This site asks a binder to cover a small hydrophobic patch bordered by glutamates, whose charges are costly to bury without polar partners. It spans helices and adjoining loops of a bacterial MarR-family transcriptional regulator, and the binder is a nanobody. All structures and binding outcomes here are computed, not measured.

Target: MNHDRRYVLLLSNAQKRLRRHLEARAEAQAGISLVQAGALFALLRQDGALSTEVASQLDIAPSAMTGLADRMLRAGLLERRVDEQDKRINRLWLTTHGREVAALAQGELAPLNQTLAEGFSSEEMQVVSRWLTAVAQRFA

Starting nanobody: QLQLVESGGGLVQAGGSMRLSCAASGSISGYIMGWHRQAPGKQRELVAAIANRATYYDDSVKGRFTISRDNTKNTVYLQMNSLKVEDTAVYYCARYEKINSKPKYWGQGTQVTVSS

This is the structural model for those sequences.
Amino acid sequence: MNHDRRYVLLLSNAQKRLRRHLEARAEAQAGISLVQAGALFALLRQDGALSTEVASQLDIAPSAMTGLADRMLRAGLLERRVDEQDKRINRLWLTTHGREVAALAQGELAPLNQTLAEGFSSEEMQVVSRWLTAVAQRFA
Amino acid sequence: QLQLVESGGGLVQAGGSMRLSCAASGSISGYIMGWHRQAPGKQRELVAAIANRATYYDDSVKGRFTISRDNTKNTVYLQMNSLKVEDTAVYYCARYEKINSKPKYWGQGTQVTVSS
Repeated sequence: MNHDRRYVLLLSNAQKRLRRHLEARAEAQAGISLVQAGALFALLRQDGALSTEVASQLDIAPSAMTGLADRMLRAGLLERRVDEQDKRINRLWLTTHGREVAALAQGELAPLNQTLAEGFSSEEMQVVSRWLTAVAQRFA
Repeated sequence: QLQLVESGGGLVQAGGSMRLSCAASGSISGYIMGWHRQAPGKQRELVAAIANRATYYDDSVKGRFTISRDNTKNTVYLQMNSLKVEDTAVYYCARYEKINSKPKYWGQGTQVTVSS
């Protein structure tokens, strides 16, 4: 197969395949979807976040976040609590079970930089890191 | 049918150390293993868990307890340091099928008693 120098397509394909791999690992090892894992990690960082804050971090629509939260609530991973300062606001909190799952899943699902770098020198990976960082900043 | 057998419990003075072992009758490789405890009159609670890479510790034991495994011996360990009276409980070994599941297999438990 010839090398494809169309960097946009290469980046898109690599990201899509990595995401597919991580989704399969999340289901097989943790018994959750990757989007559920993302919500757990967001709450592990900031327990008691607004649904809108979590939706923004996951880059999903508010209606999709509502469905996601409902499924996770039924699975015993999170709960809704009324905001102490404004009772019209509901915040999402990890249950004890949700916190246990989040911590273990974070460690098991984290990308392995060593695996990603296999077959490349340290110098080559430094170039890759510079390029990915530059691209992210150019389109920030 | 997987059997889990805990050992290493007993009486220990506060501030002391103890190591629990859990011998499995079959492979534990690739499975999540956990240590739970139940104090008199309380519900059973997860103390520590170990997966392939990740560990979990309840806040009450972080920095004092260390879970480890030896897959070649099908054995899981709980090293307990700086023991407190409130650590007194029956300690149970468990095996999970997945992180987001209840344990499928439980040991019979080993008593740990921490005296002041």

Numbering runs sequentially along each chain and follows no antibody scheme. In the starting model, the binder's CDR2 lies along target Glu100, Leu104 and Glu108, while its CDR3 meets the stretch from target Glu27 to Ile32.

## Step 1

The Ala49Val/Tyr56Lys/Ile99Phe variant is predicted to be a far weaker binder than the starting design, which remains the working design. Beforehand, binder Ala49 grazes target Leu104, Tyr56 covers target Glu100 and Leu104, and Ile99 nestles among target Ala30, Val101, Leu104 and Glu108. The variant has no reliable pose. Losing the tyrosine ring or crowding the isoleucine's niche could each be responsible.

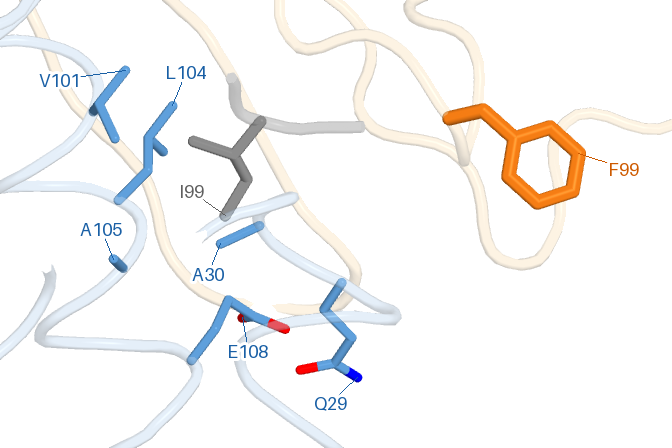
Ile99Phe laid onto the earlier pose, with the old side chain gray, the new one orange, and target residues including Ala30, Val101 and Leu104 blue. The close-ups each come from a single predicted structure, whose polar contacts are dashed; the discussion ignores those that don't recur across predictions.

## Step 2

Arg53Lys is expected to leave the nanobody about as able to bind, and is not kept. Both side chains put a positive charge near target Arg25, so any repulsion probably persists. Lysine retains the hydrogen bond from its backbone to target Glu108, while arginine's additional bond to that residue's backbone is lost at little apparent cost.

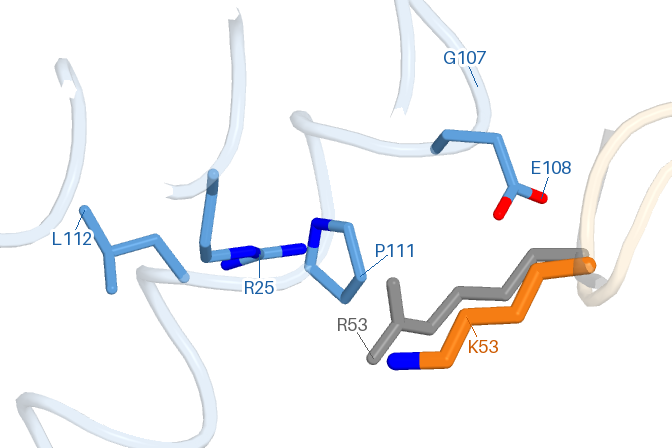
Arg53Lys beside target Arg25, Glu108 and Pro111.

## Step 3

Predicted affinity for Arg53Phe/Ile99Asp/Asn100Leu is improved, and this becomes the working design. Binder Phe53 rests against target Glu108 and Pro111 and removes the charge near target Arg25. Binder Asp99 leaves the hydrophobic niche, while Leu100 contacts target Ile32 and Leu77. The pose shifts, and binder Lys98 loses its salt bridge to target Glu27. A neutral ring against proline is a plausible gain, but no substitution is isolated.

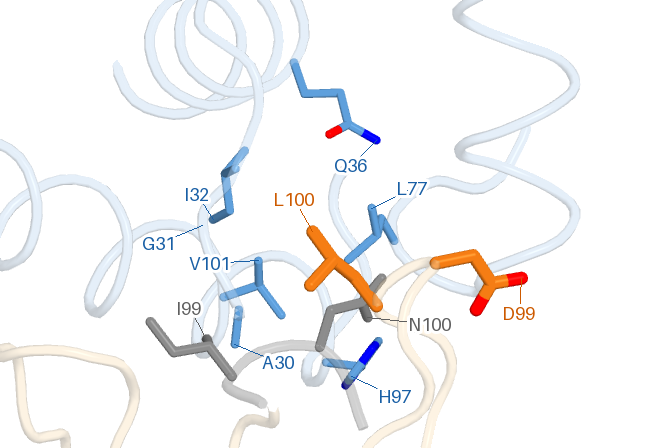
Asn100Leu and Ile99Asp with target Ile32, Leu77, His97 and Val101.

## Step 4

The affinity of Tyr56Ala/Ser101Ala is estimated to be lower than that of the working design. Binder Ala56 still touches target Glu100 and Leu104, though a methyl presumably covers less than a ring. Binder position 101 moves from target Ala75 to His97 and Val101, while its neighbour Leu100 loses contact with target Ile32 and its bond to His97. Either substitution could carry the cost, and neither is kept.

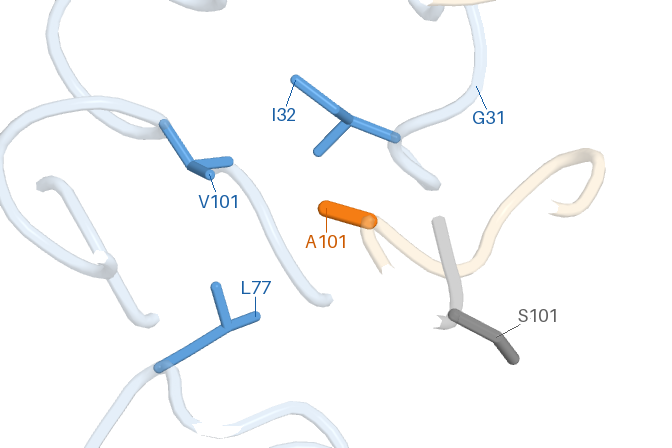
Ser101Ala near target Ile32 and Val101, with the old binder laid onto the new pose.

## Step 5

Modelled binding by Asp99Ile trails far behind that of the working design, so aspartate stays. Where aspartate only brushes target Ala75, isoleucine contacts target Gly31, Ile32, Val101 and Leu104 and pairs its backbone with Ala30. However, binder Ile32 leaves target Leu104, and binder Tyr96 and Leu100 lose interactions with target His97. In this background, the losses seem to outweigh the local gain.

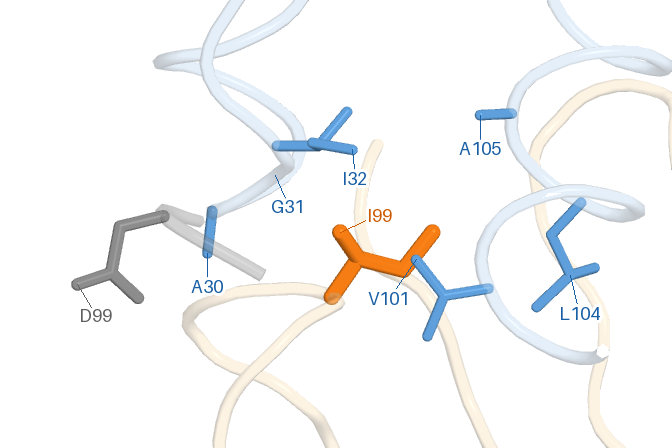
Asp99Ile among target Ala30, Val101 and Leu104, with the old binder laid onto the new pose.

## Step 6

For Leu100Phe, predicted binding is roughly steady, and leucine is retained. The ring keeps leucine's contacts with target Ile32 and Leu77 and adds Gly31, Gln36 and Val101, but binder Phe53 slips off target Pro111. The gain in one loop may be cancelled by the loss in the other.

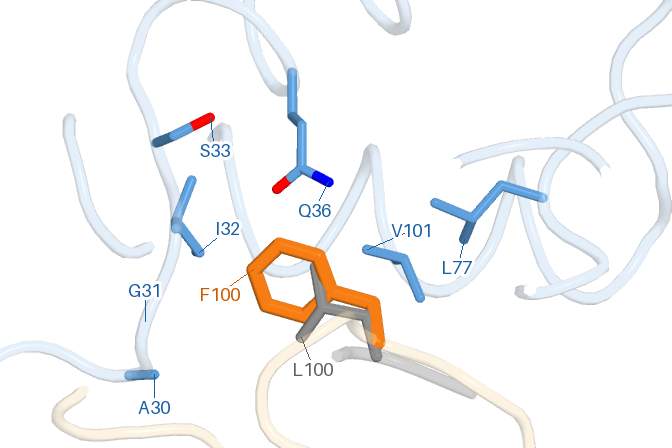
Leu100Phe with target Ile32, Gln36, Leu77 and Val101.

## Step 7

The Leu100Asn variant is predicted to be a stronger binder than the working design, and replaces it. Asparagine gives up packing against target Ile32 and Leu77, but hydrogen-bonds to target Gln36 and the Gly31 backbone and touches Val101. Its backbone bond to target His97 survives, and binder Ala51 now reaches target Leu104. The amide probably helps by satisfying polar groups that leucine cannot.

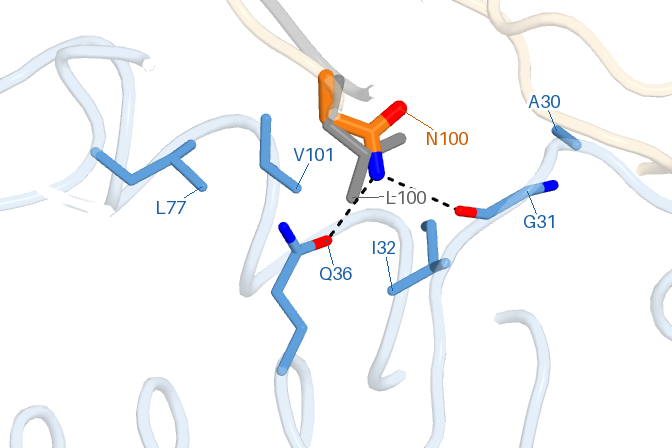
Leu100Asn with target Gly31, Gln36 and Val101.

## Step 8

Tyr31Val/Asn52Lys/Lys102Tyr is expected to leave the nanobody far less able to bind, and is dropped. In the working design, binder Tyr31 skims target Ala30, and binder Lys102 leans on target His97. Binder Asn52 touches target Gln29 and bonds through its backbone to Glu108. A long lysine might disturb that anchor, but without a dependable model of the complex the cause stays open.

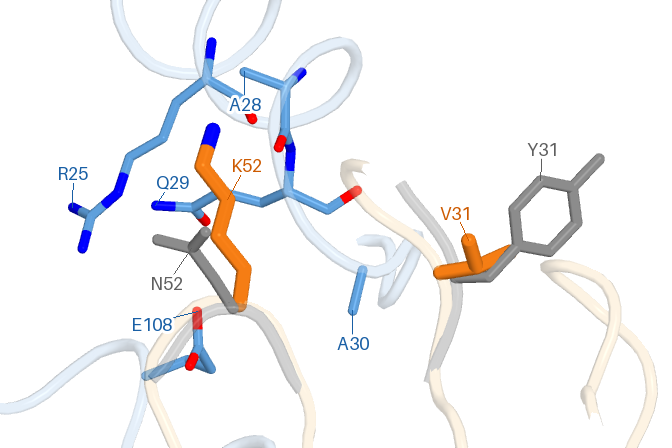
Asn52Lys and Tyr31Val laid onto the earlier pose, near target Gln29, Ala30 and Glu108.

## Step 9

Predicted affinity for Ser29Gly/Ile32Val/Tyr56Arg is severely compromised, and the working design stands. Binder Ser29 has no consistent contact, but binder Ile32 and Tyr56 both lie against target Leu104. The variant cannot be placed with confidence. Shortening one side chain and exchanging the other for a charge may uncover that leucine, even with target Glu100 nearby to attract arginine.

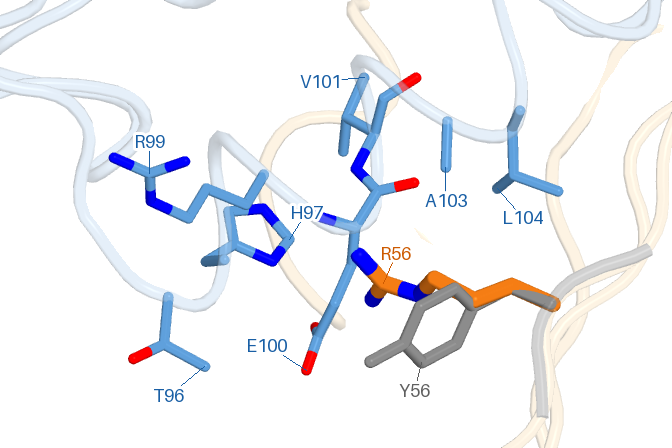
Tyr56Arg laid onto the earlier pose, near target Glu100 and Leu104.

## Step 10

The affinity of Asn100Asp is estimated to be far lower than that of the working design, so asparagine stays. The two side chains have almost the same shape, but aspartate is charged and cannot donate a hydrogen bond. No trustworthy pose emerges. Likely causes are loss of the bond to the target Gly31 backbone and the burial of a carboxylate beside target Val101.

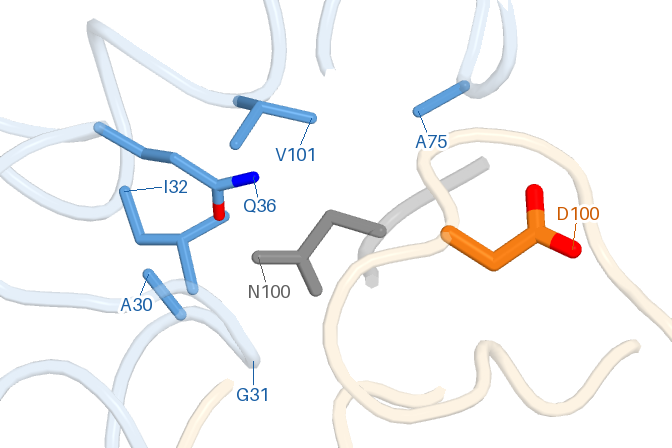
Asn100Asp with target Gly31, Gln36 and Val101.

## Step 11

Computed binding by Gly30Pro/Lys102His falls far short of the working design's, and both are discarded. The backbone bond at binder position 30 moves from target Gly31 to Ala30, and binder position 102 moves from target His97 to Ala75. Binder Asn100 also loses its bonds to target Gln36 and His97. Proline's rigidity or histidine's shorter reach could be displacing the loops.

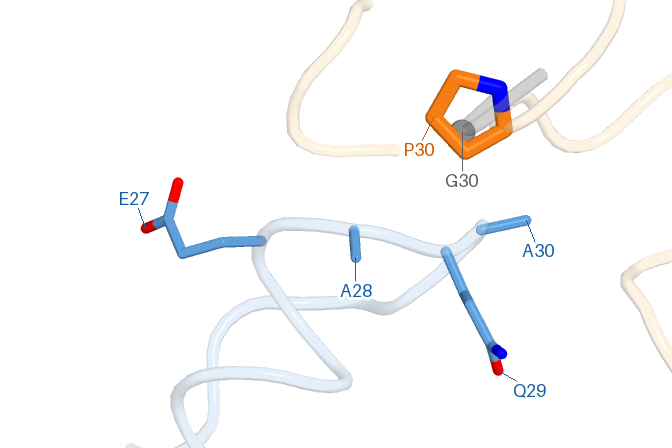
Gly30Pro beside target Gln29 and Ala30.

## Step 12

For Asn52Pro/Phe53Gly, predicted binding is much lower, and the pair is not kept. Both original residues bond through their backbones to target Glu108. Proline has no backbone NH to donate, and glycine removes the ring that covers target Pro111. Either loss could explain why the variant finds no convincing pose.

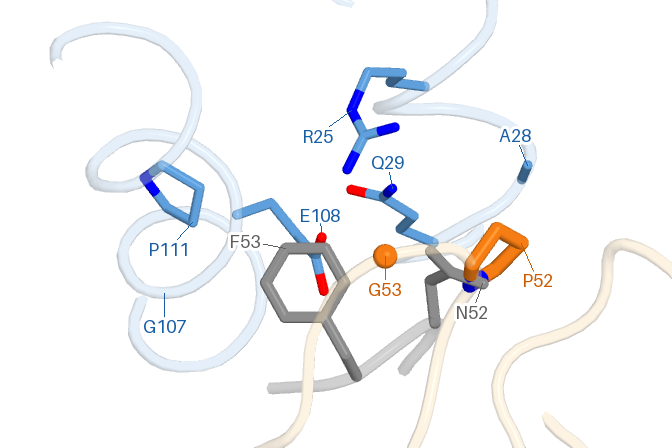
Asn52Pro and Phe53Gly with target Gln29, Glu108 and Pro111.

## Step 13

The Thr55Val variant is modelled as a weaker binder than the working design, so threonine stays. Both residues make only glancing contact with target Leu104, which does not explain the result. Farther away, binder Asn100 loses its bonds to target Gly31 and Gln36, so the hydroxyl may matter indirectly.

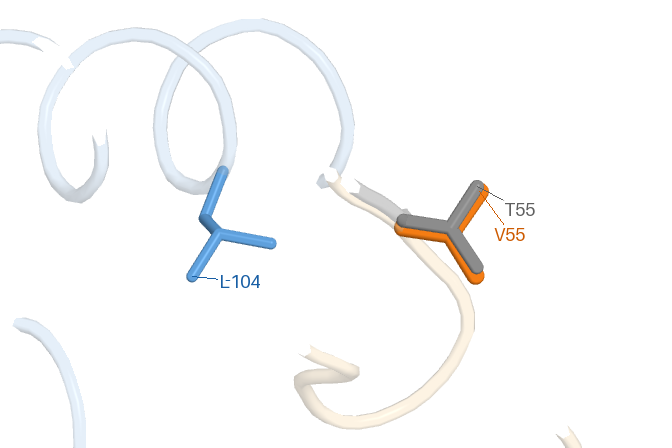
Thr55Val beside target Leu104.

## Step 14

Tyr96Arg/Asp99Ile is expected to leave the nanobody better able to bind, and becomes the working design. Binder Arg96 trades tyrosine's contact with target His97 for a salt bridge to Glu100. Binder position 99 gives up a backbone bond to target Gln36 for one with Gln29, and its isoleucine settles among target Ala30, Val101, Leu104 and Ala105. The pose shifts, bringing binder Lys98 against target Glu27 to Gln29.

Asp99Ile alone is strongly unfavourable in step 5, where the binder carries Tyr96 and Leu100. Its value therefore seems to depend on its neighbours, and the salt bridge cannot take sole credit.

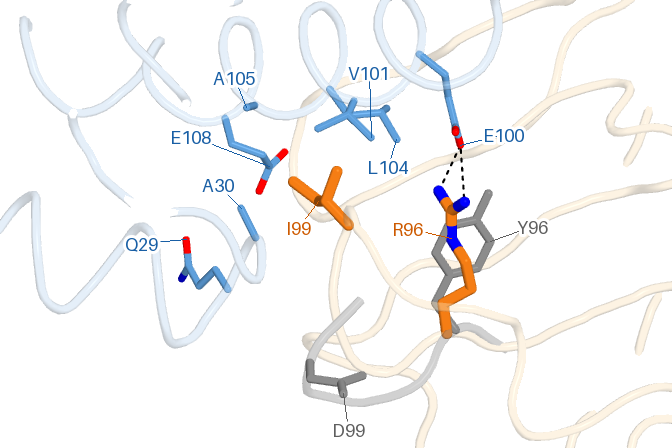
Asp99Ile and Tyr96Arg with target Glu100, Val101 and Leu104, with the old binder laid onto the new pose.

## Step 15

Predicted affinity for Phe53Trp/Ala54Leu/Arg96Tyr is heavily compromised, and the variant is set aside. It yields no reliable pose. Binder Ala54 sits against target Leu104, Gly107 and Glu108, where leucine may not fit. Tryptophan also adds bulk near target Pro111, and tyrosine cannot keep the salt bridge to target Glu100, so all three are suspects.

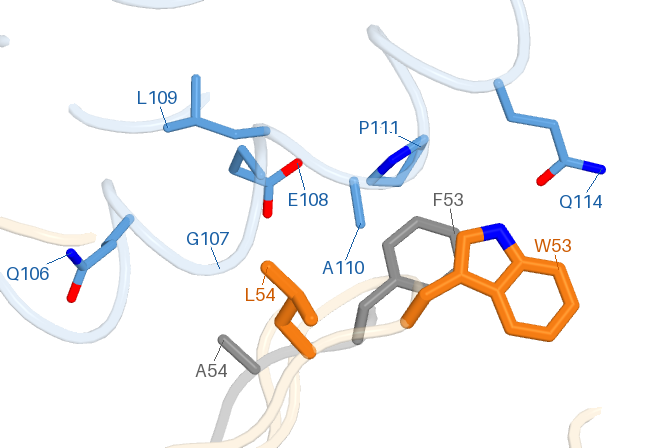
Ala54Leu and Phe53Trp with target Gly107, Glu108 and Pro111.

## Step 16

The affinity of Tyr56Leu/Arg96Trp/Asn100Leu is estimated to be far below that of the working design, which is retained. Binder Leu56 still covers target Glu100 and Leu104, but Trp96 loses the salt bridge and finds no lasting partner. In a shifted pose, binder Leu100 abandons asparagine's bonds to target Ala30 and His97 and reaches target Gln36, Leu40, Leu68, Met72 and Leu77. This mostly hydrophobic contact apparently fails to repay the lost polar interactions.

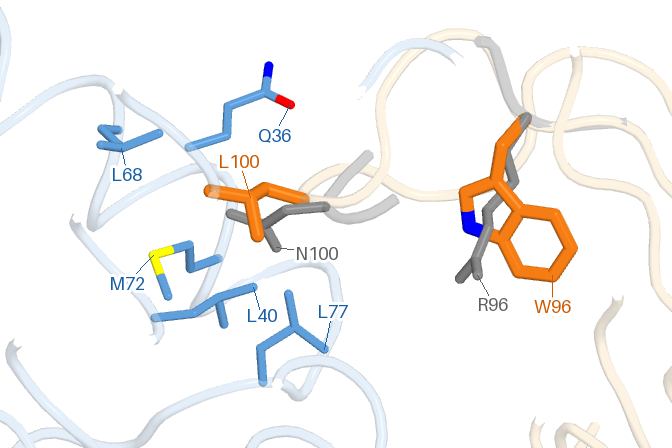
Asn100Leu and Arg96Trp with target Leu40, Met72 and Leu77, with the old binder laid onto the new pose.

## The best design and what the target wants

The best design of the series comes from step 14: QLQLVESGGGLVQAGGSMRLSCAASGSISGYIMGWHRQAPGKQRELVAAIANFATYYDDSVKGRFTISRDNTKNTVYLQMNSLKVEDTAVYYCARREKINSKPKYWGQGTQVTVSS

It differs from the start only by Arg53Phe/Tyr96Arg, yet is predicted to bind far better, with a confidently modelled interface.

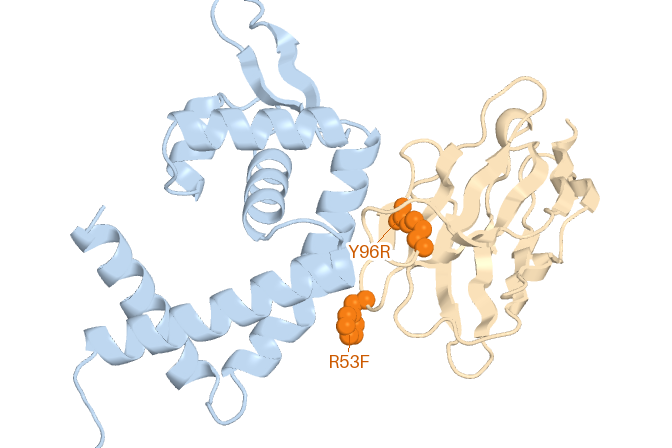
The final complex, with the target pale blue, the binder pale orange and the side chains that differ from the start as orange spheres.

In CDR2, the predictions favor a binder whose backbone at positions 52 to 54 hydrogen-bonds to target Glu108. The preferred side chains are asparagine at 52, a neutral phenyl ring at 53 against target Pro111, and a small residue at 54 against the helix. Binder Thr55 is favored over valine, and Tyr56 covers target Glu100 and Leu104.

In CDR3, they favor a combination: arginine at binder position 96 to pair with target Glu100, isoleucine at 99 for the niche by target Val101 and Leu104, and a neutral amide at 100. Binder residues 98 to 100 also hydrogen-bond to the target backbone between Glu27 and Ala30.

The clearest thing to avoid is a negative charge at binder position 100. Proline at 30 or 52, extra bulk at 53 and 54, and loss of the ring at 56 also look unfavourable, though each is tested only alongside other substitutions. Added hydrophobic contact alone is a poor guide here, since it can come at the expense of the hydrogen bonds that appear to position the loops.